Biochemist: What is the starting design, and how does it sit? Here is the target, a divalent cation tolerance protein from Cerasicoccus: MNPADPKIAIGWTTAPQREVAESIGRALVDQKLVACAQVTGPVTSIYRWQSKLCQEEEFRLILKFSANRQEAVRDALLALHPYDTPQWIVTLADSSSTDYAAWVGGG

And the binder, a nanobody numbered sequentially along its chain: QVQLQESGGGLVQAGGSLRLSCKASGISVSKALMTWYRQAPGKERELVALITKGNVTYTVDSVKGRFTISRDNVQNTVYLEMNNLKPEDTAVYYCNAIRSPPTDHYWGQGTQVTVSS

Here is the predicted structure of the unmutated complex.
Amino acid sequence: MNPADPKIAIGWTTAPQREVAESIGRALVDQKLVACAQVTGPVTSIYRWQSKLCQEEEFRLILKFSANRQEAVRDALLALHPYDTPQWIVTLADSSSTDYAAWVGGG
Amino acid sequence: QVQLQESGGGLVQAGGSLRLSCKASGISVSKALMTWYRQAPGKERELVALITKGNVTYTVDSVKGRFTISRDNVQNTVYLEMNNLKPEDTAVYYCNAIRSPPTDHYWGQGTQVTVSS
Repeated sequence: MNPADPKIAIGWTTAPQREVAESIGRALVDQKLVACAQVTGPVTSIYRWQSKLCQEEEFRLILKFSANRQEAVRDALLALHPYDTPQWIVTLADSSSTDYAAWVGGG
Repeated sequence: QVQLQESGGGLVQAGGSLRLSCKASGISVSKALMTWYRQAPGKERELVALITKGNVTYTVDSVKGRFTISRDNVQNTVYLEMNNLKPEDTAVYYCNAIRSPPTDHYWGQGTQVTVSS
């Protein structure tokens, strides 16, 4: 990937049901905020909340988008997501194939 | 205490319509994932429709175009509007709410829908 090209961002979140993850992914692709949404799982989520150990099954939603859209994607995801405090973590790709990066950037 | 109360079920002829209601207390329907499920005798419970706090909706293909989920935030109630009912829609319909964190599932006791041919 040419260092001057816009970087690909990868957004990470989870949902309580596969259909929820798919519905959110579809909405974000339809709004042209993300190039791709991938749903996988189930995963087992283990965490503490208010001194209680919690464990539940969730589904992973992975979003690919241009890093310059990061705030818009975050705001849309948080508006759509059913949780009060959903996971939302963004990582930047160090590299990508040229054609894929161009496609994610959407021209 | 979170409580969900379904109503509006009953016996209806094929082609008819019903509207199911899920009245919530102890949780705001505007801030939860609200889902309708159904379970026919001898079958596993299946998802029918859902609505997120962001008003994203999903309905399964078998009822797409016939069932509509909606909510009334003032009445704290979720609806399933069921049109053009078919005998295969016969089931107990359950309302479900999910709030997180922590992830908690709340279920109503169900309302029977019976569609006669």

Structural biologist: Every structure and outcome here is a model's prediction of the interface, not a measurement. The binder's Leu33 and Leu50 cover target Val20, while its framework Tyr37 hydrogen-bonds to target Gln17. CDR2 lies along target Ala79 to Tyr83. In CDR3, Ser100 pairs backbones with target Asp84, and Pro101 and Pro102 rest against target Trp49.

Biochemist: What happens if the binder's Thr35 goes to Val and Pro101 to Ser?

Structural biologist: That is predicted to destabilize the complex. Thr35 only grazes target Gln17, whereas Pro101 lies against target Trp49 and Thr85. Serine may loosen the loop, but the variant has no reliable placement to inspect.

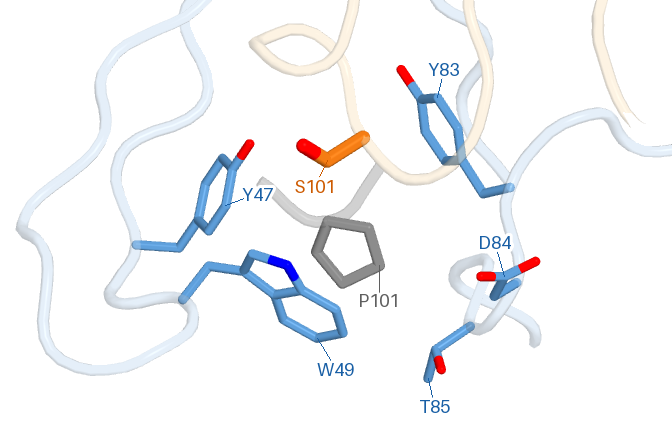
Binder Pro101 to Ser near target Trp49 and Thr85, with the old side chain gray, the new one orange and target residues blue. Throughout, dashed lines are the polar contacts of just the one model drawn; only those that persist from model to model count as bonds in the text.

Biochemist: And Leu33 to Lys, Gly54 to Met, Asn96 to Ser and Ser100 to Asp?

Structural biologist: Much less likely to bind, by the model, which cannot settle on a pose. Plausibly, lysine suits the nonpolar target Val20 and Pro82 poorly, and aspartate is repelled by target Asp84.

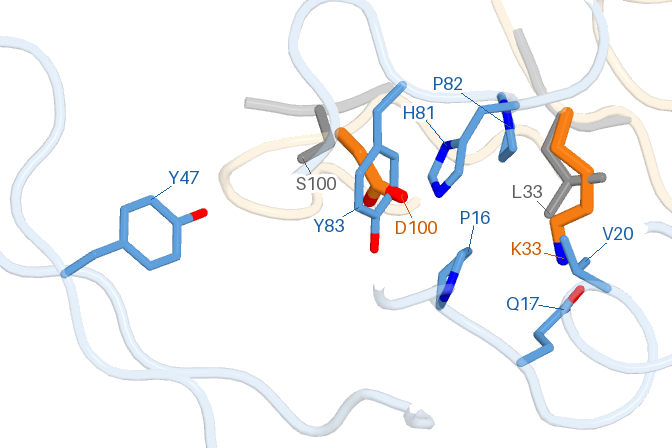
Leu33 to Lys and Ser100 to Asp, laid onto the earlier pose, near target Val20, Pro82 and Tyr83.

Biochemist: What about Leu33 to Trp, Leu50 to His, Ser100 to Leu and Thr103 to His?

Structural biologist: These are predicted to impair binding, and the placement is uncertain. Rings may fit over target Val20 less well than the leucines, and the hydroxyl of Thr103, a partner for target Glu56, is gone.

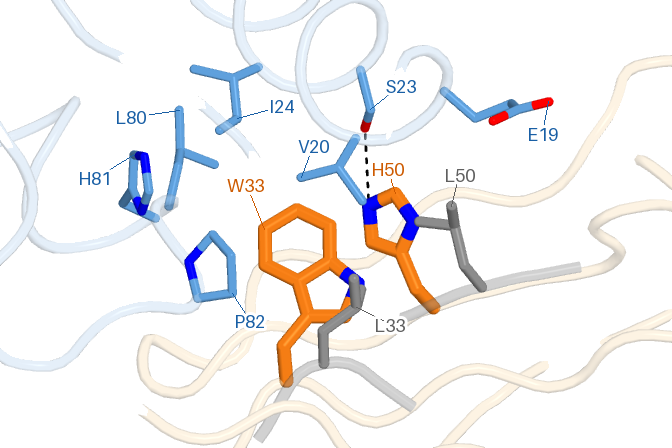
Leu33 to Trp and Leu50 to His beside target Glu19, Val20 and Pro82.

Biochemist: Suppose we take Leu50 to Lys, Gly54 to Trp, Tyr58 to His and Ser100 to Asn?

Structural biologist: The complex is predicted to be greatly destabilized. Gly54 makes a backbone hydrogen bond with target Ala79, where tryptophan may lack room, though without a trustworthy pose that is conjecture.

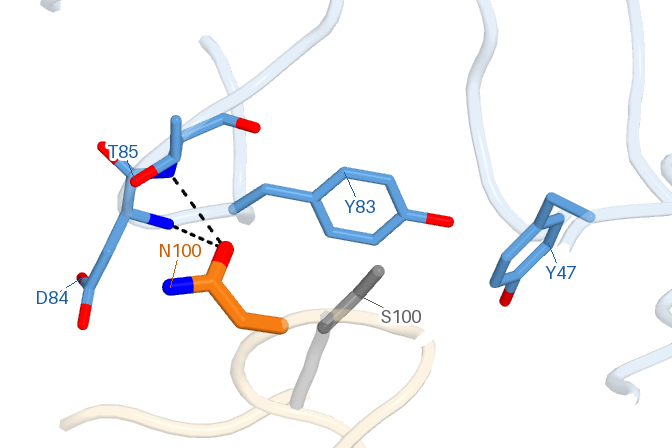
Ser100 to Asn near target Tyr83, Asp84 and Thr85.

Biochemist: How about Thr35 to Val, Leu50 to Ile and Lys53 to Tyr?

Structural biologist: Less likely to bind, by the model, with no dependable pose. Lys53 hydrogen-bonds to the backbone of target His81 and Tyr83, just past a helix end. That setting suits a positive amine, which tyrosine lacks.

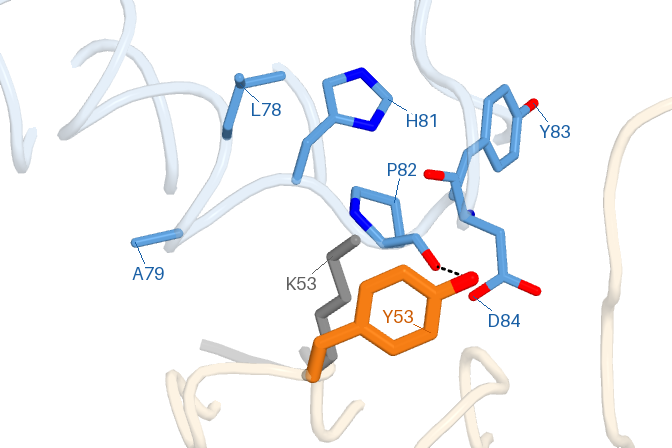
Lys53 to Tyr near target His81, Pro82 and Tyr83.

Biochemist: And Leu50 to Thr with Tyr58 to Phe?

Structural biologist: Predicted binding is about unchanged, so the start remains the baseline. Phe58 meets target Glu19 as tyrosine does, suggesting the hydroxyl is dispensable. Thr50 only brushes target Val20, and Ser100 loses its bond to target Asp84, but Leu33 gains contact with target Gln17.

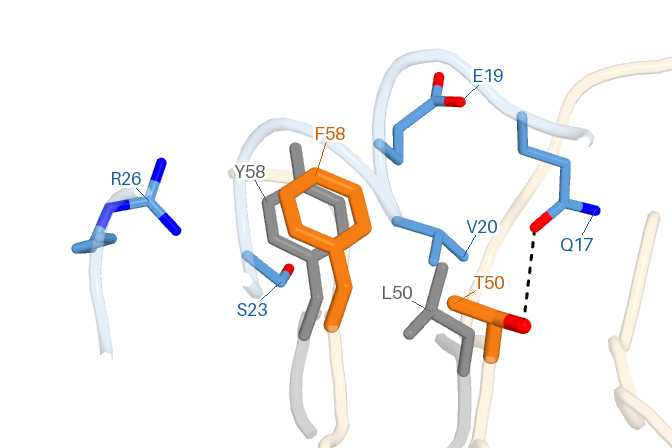
Leu50 to Thr and Tyr58 to Phe near target Gln17, Glu19 and Val20.

Biochemist: What of Asn55 to Asp, Ser100 to Gly, Pro101 to Thr and Pro102 to Arg?

Structural biologist: Together they are predicted to stabilize the complex, and all carry into a new baseline. Where Pro102 touches target Trp49, arginine extends along target Tyr47, Tyr83 and Glu56 and forms a salt bridge with target Glu58. A long, positive side chain suits that aromatic, acidic patch. Gly100 bonds to the backbone of target Pro82 as well as Asp84, Thr101 stays on target Trp49, and Asp55 makes no lasting contact. The credit cannot be divided.

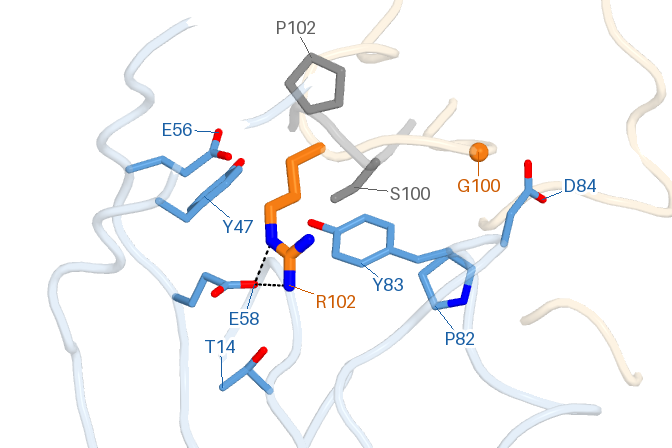
Pro102 to Arg and Ser100 to Gly near target Tyr47, Glu58 and Asp84.

Biochemist: From there, Thr35 to Asp, Ile98 to Phe and Arg102 to Val?

Structural biologist: They are predicted to impair binding severely, leaving the pose unresolved. Valine cannot make the salt bridge to target Glu58, and phenylalanine may crowd the spot Ile98 fills by target Pro16 and Tyr83.

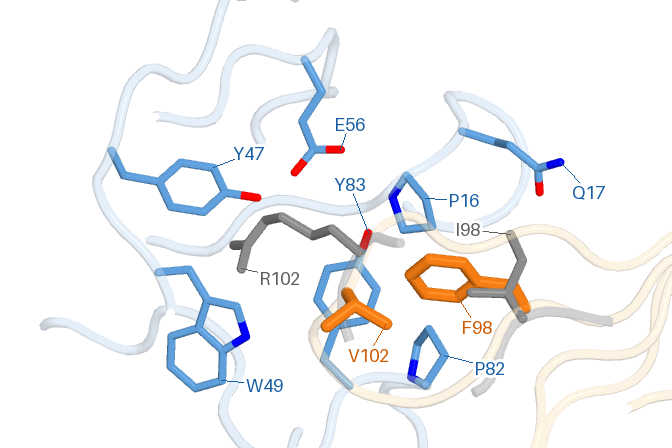
Arg102 to Val and Ile98 to Phe, laid onto the earlier pose, near target Pro16, Glu56 and Tyr83.

Biochemist: And Tyr58 to Phe, Gly100 to Asp and Thr101 to Val?

Structural biologist: The model finds this far less likely to bind and offers no firm placement. Phe58 is tolerated in an earlier design, so I suspect CDR3, especially an acid set beside target Asp84.

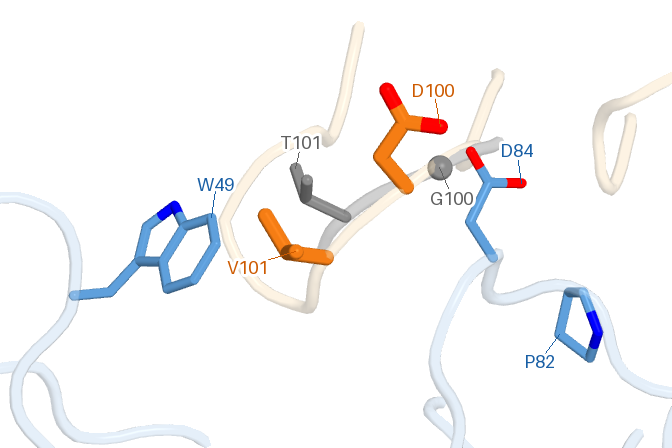
Gly100 to Asp and Thr101 to Val near target Trp49, Pro82 and Asp84.

Biochemist: What about Gly54 to Ala, Val56 to Ile and Arg99 to Pro?

Structural biologist: These are predicted to improve binding, and this becomes the baseline. Ala54 sits against target Leu80, which glycine only skims. Ile56 keeps Leu80 but leaves target Ser23 and Ala27. Pro99 gives up a salt bridge to target Asp84, while Thr35 gains a hydrogen bond to target Gln17. Snugger nonpolar packing or a stiffer CDR3 could explain the gain.

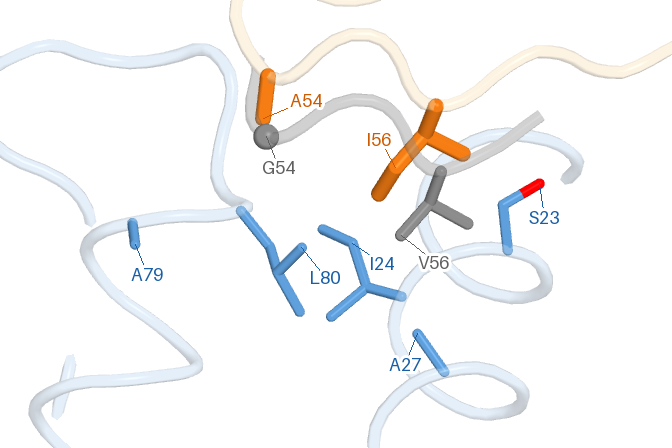
Val56 to Ile and Gly54 to Ala near target Ala27, Ala79 and Leu80.

Biochemist: Then Thr52 to Val with Lys53 to Arg?

Structural biologist: The pair is predicted to destabilize the complex. Arg53 retains lysine's salt bridge to target Asp84, and Val52 reaches target Val20. However, Ala54 leaves target Leu80 and Thr35 loses its bond to target Gln17, so the cost may be indirect.

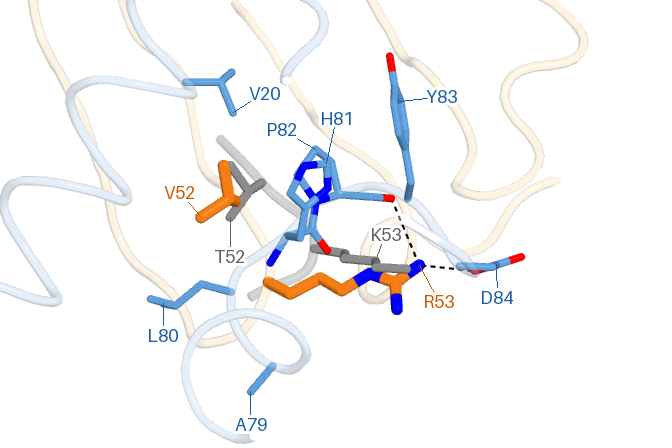
Lys53 to Arg and Thr52 to Val near target Val20, Pro82 and Asp84.

Biochemist: And Tyr58 to Phe with Gly100 to Phe?

Structural biologist: Predicted binding is greatly impaired. Phe58 still meets target Glu19, and Phe100 keeps the backbone bond to target Asp84 while touching target Pro82. But Ile98 comes off target Pro16, and Lys53 switches backbone partners. Bulk at binder position 100 may displace its neighbors.

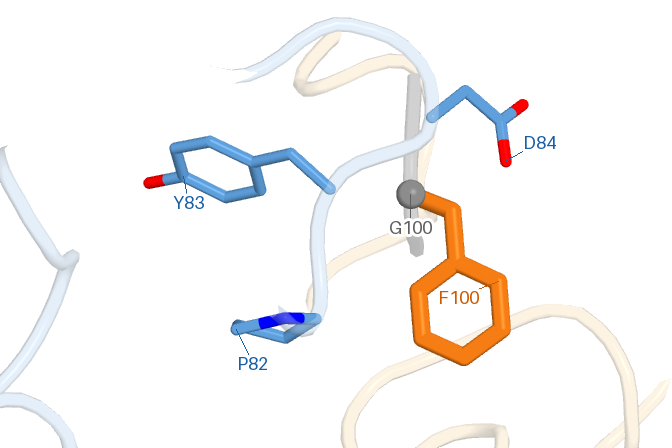
Gly100 to Phe beside target Pro82, Tyr83 and Asp84.

Biochemist: What about Leu50 to Phe, Tyr58 to Phe, Gly100 to Tyr and Arg102 to Val?

Structural biologist: Far less likely to bind, by the model. Phe50 adds contact with target Glu19, and Tyr100 keeps the backbone bond. Val102, though, merely touches target Glu56 and Glu58, where the baseline's arginine pairs with both charges. Covering acids without compensating them is probably costly.

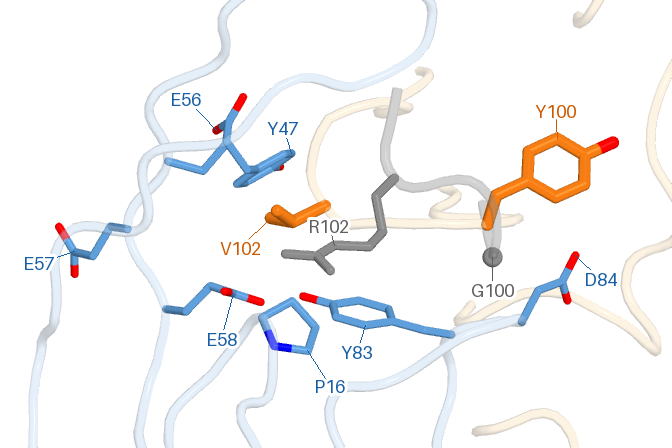
Arg102 to Val and Gly100 to Tyr near target Glu56, Glu58 and Asp84.

Biochemist: And Ala54 to Tyr with Arg102 to Val?

Structural biologist: That is predicted to destabilize the complex sharply, and no convincing pose emerges. The salt bridges cannot form, and tyrosine may be too large for alanine's place against target Leu80.

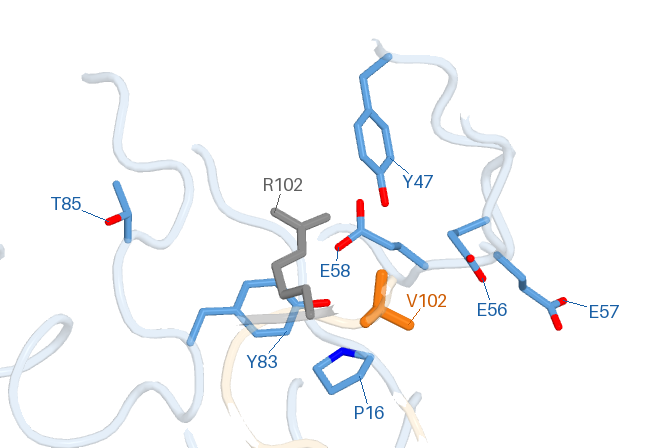
Arg102 to Val near target Tyr47, Glu56 and Glu58.

Biochemist: How does Leu50 to Gly, Thr52 to Ala and Arg102 to Tyr fare?

Structural biologist: Much worse for predicted binding. The binder shifts, and both Gly50 and Leu33 lose target Val20, although Ala52 finds target Pro82. Tyr102 lies against target Tyr47 and Trp49, but aromatic contact apparently cannot make up for the lost charge pairs and nonpolar cover.

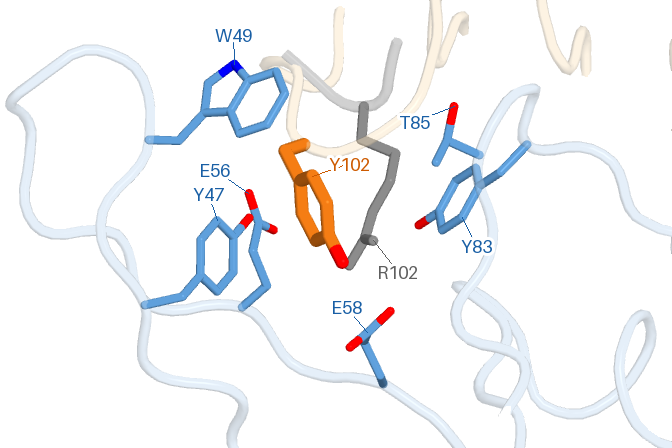
Arg102 to Tyr near target Tyr47, Trp49 and Glu58.

Biochemist: And Leu33 to Gly, Tyr58 to Phe, Gly100 to Trp and Arg102 to Glu?

Structural biologist: The model makes binding much less likely and cannot place the binder with confidence. Glu102 would probably repel target Glu56 and Glu58, Gly33 has no side chain to cover target Val20, and Trp100 adds bulk where the backbones meet.

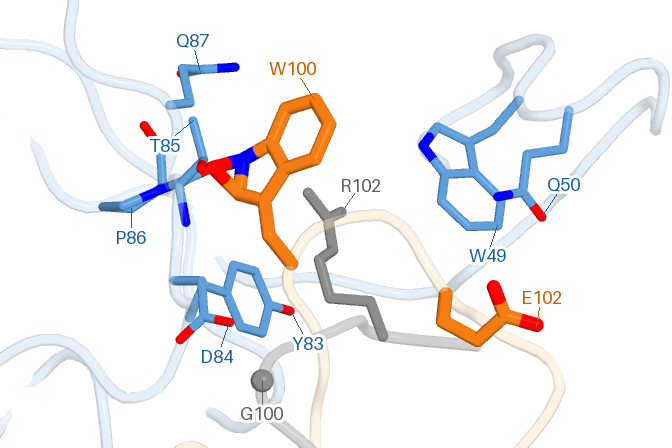
Arg102 to Glu and Gly100 to Trp near target Trp49, Tyr83 and Asp84.

Biochemist: What about Leu33 to Met with Tyr58 to Leu?

Structural biologist: They are predicted to stabilize the complex greatly, giving a new baseline. The pose shifts. Flexible Met33 spans target Val20 and Pro82, where the baseline's leucine holds only Val20. Binder residue 58 leaves target Glu19 and, as leucine, nestles against target Ser23, Ala27 and Leu80, a largely nonpolar helical surface. Tyr37 picks up Glu19, and Thr52 bonds to the backbone of target Ala79, while Leu50 leaves Val20. Better seating is the likely reason, though neither mutation is seen alone.

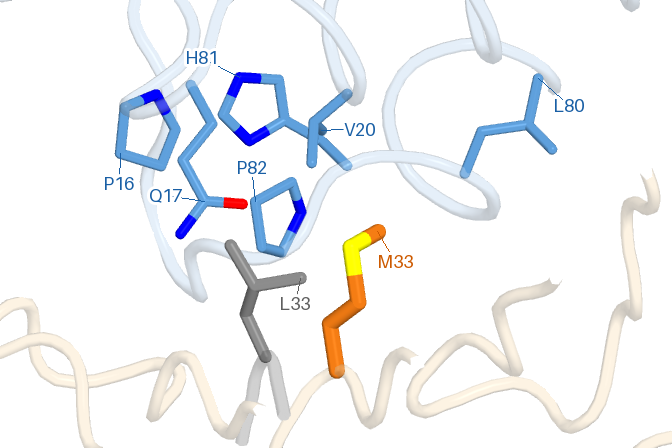
Leu33 to Met near target Val20, Leu80 and Pro82.

Biochemist: Which design is best overall?

Structural biologist: That last one, with a confidently modelled interface and far better predicted binding than the start: QVQLQESGGGLVQAGGSLRLSCKASGISVSKAMMTWYRQAPGKERELVALITKADITLTVDSVKGRFTISRDNVQNTVYLEMNNLKPEDTAVYYCNAIPGTRTDHYWGQGTQVTVSS

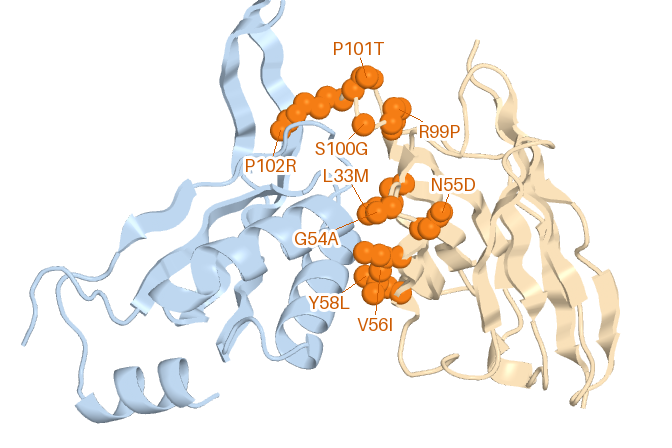
The final complex, target pale blue and binder pale orange, with side chains that differ from the start as orange spheres.

Biochemist: So what does this target want from a binder?

Structural biologist: The predictions favor aliphatic side chains on its nonpolar surfaces: Met33 over target Val20 and Pro82, Ala54, Ile56 and Leu58 around target Ala79 and Leu80, and Ile98 by target Pro16 and Tyr83. They favor positive charge at its acids, with Lys53 facing target Asp84 and Arg102 facing target Glu58. The binder's Tyr37, Asn96 and His105 supply hydrogen bonds to target Gln17, while Thr52 and a compact Gly100 bond to the target's backbone.

In the binder, they disfavor bulk at 54, bulk or negative charge at 100, and giving up Arg102. Since the mutations always come in groups, these preferences for single positions remain inferences.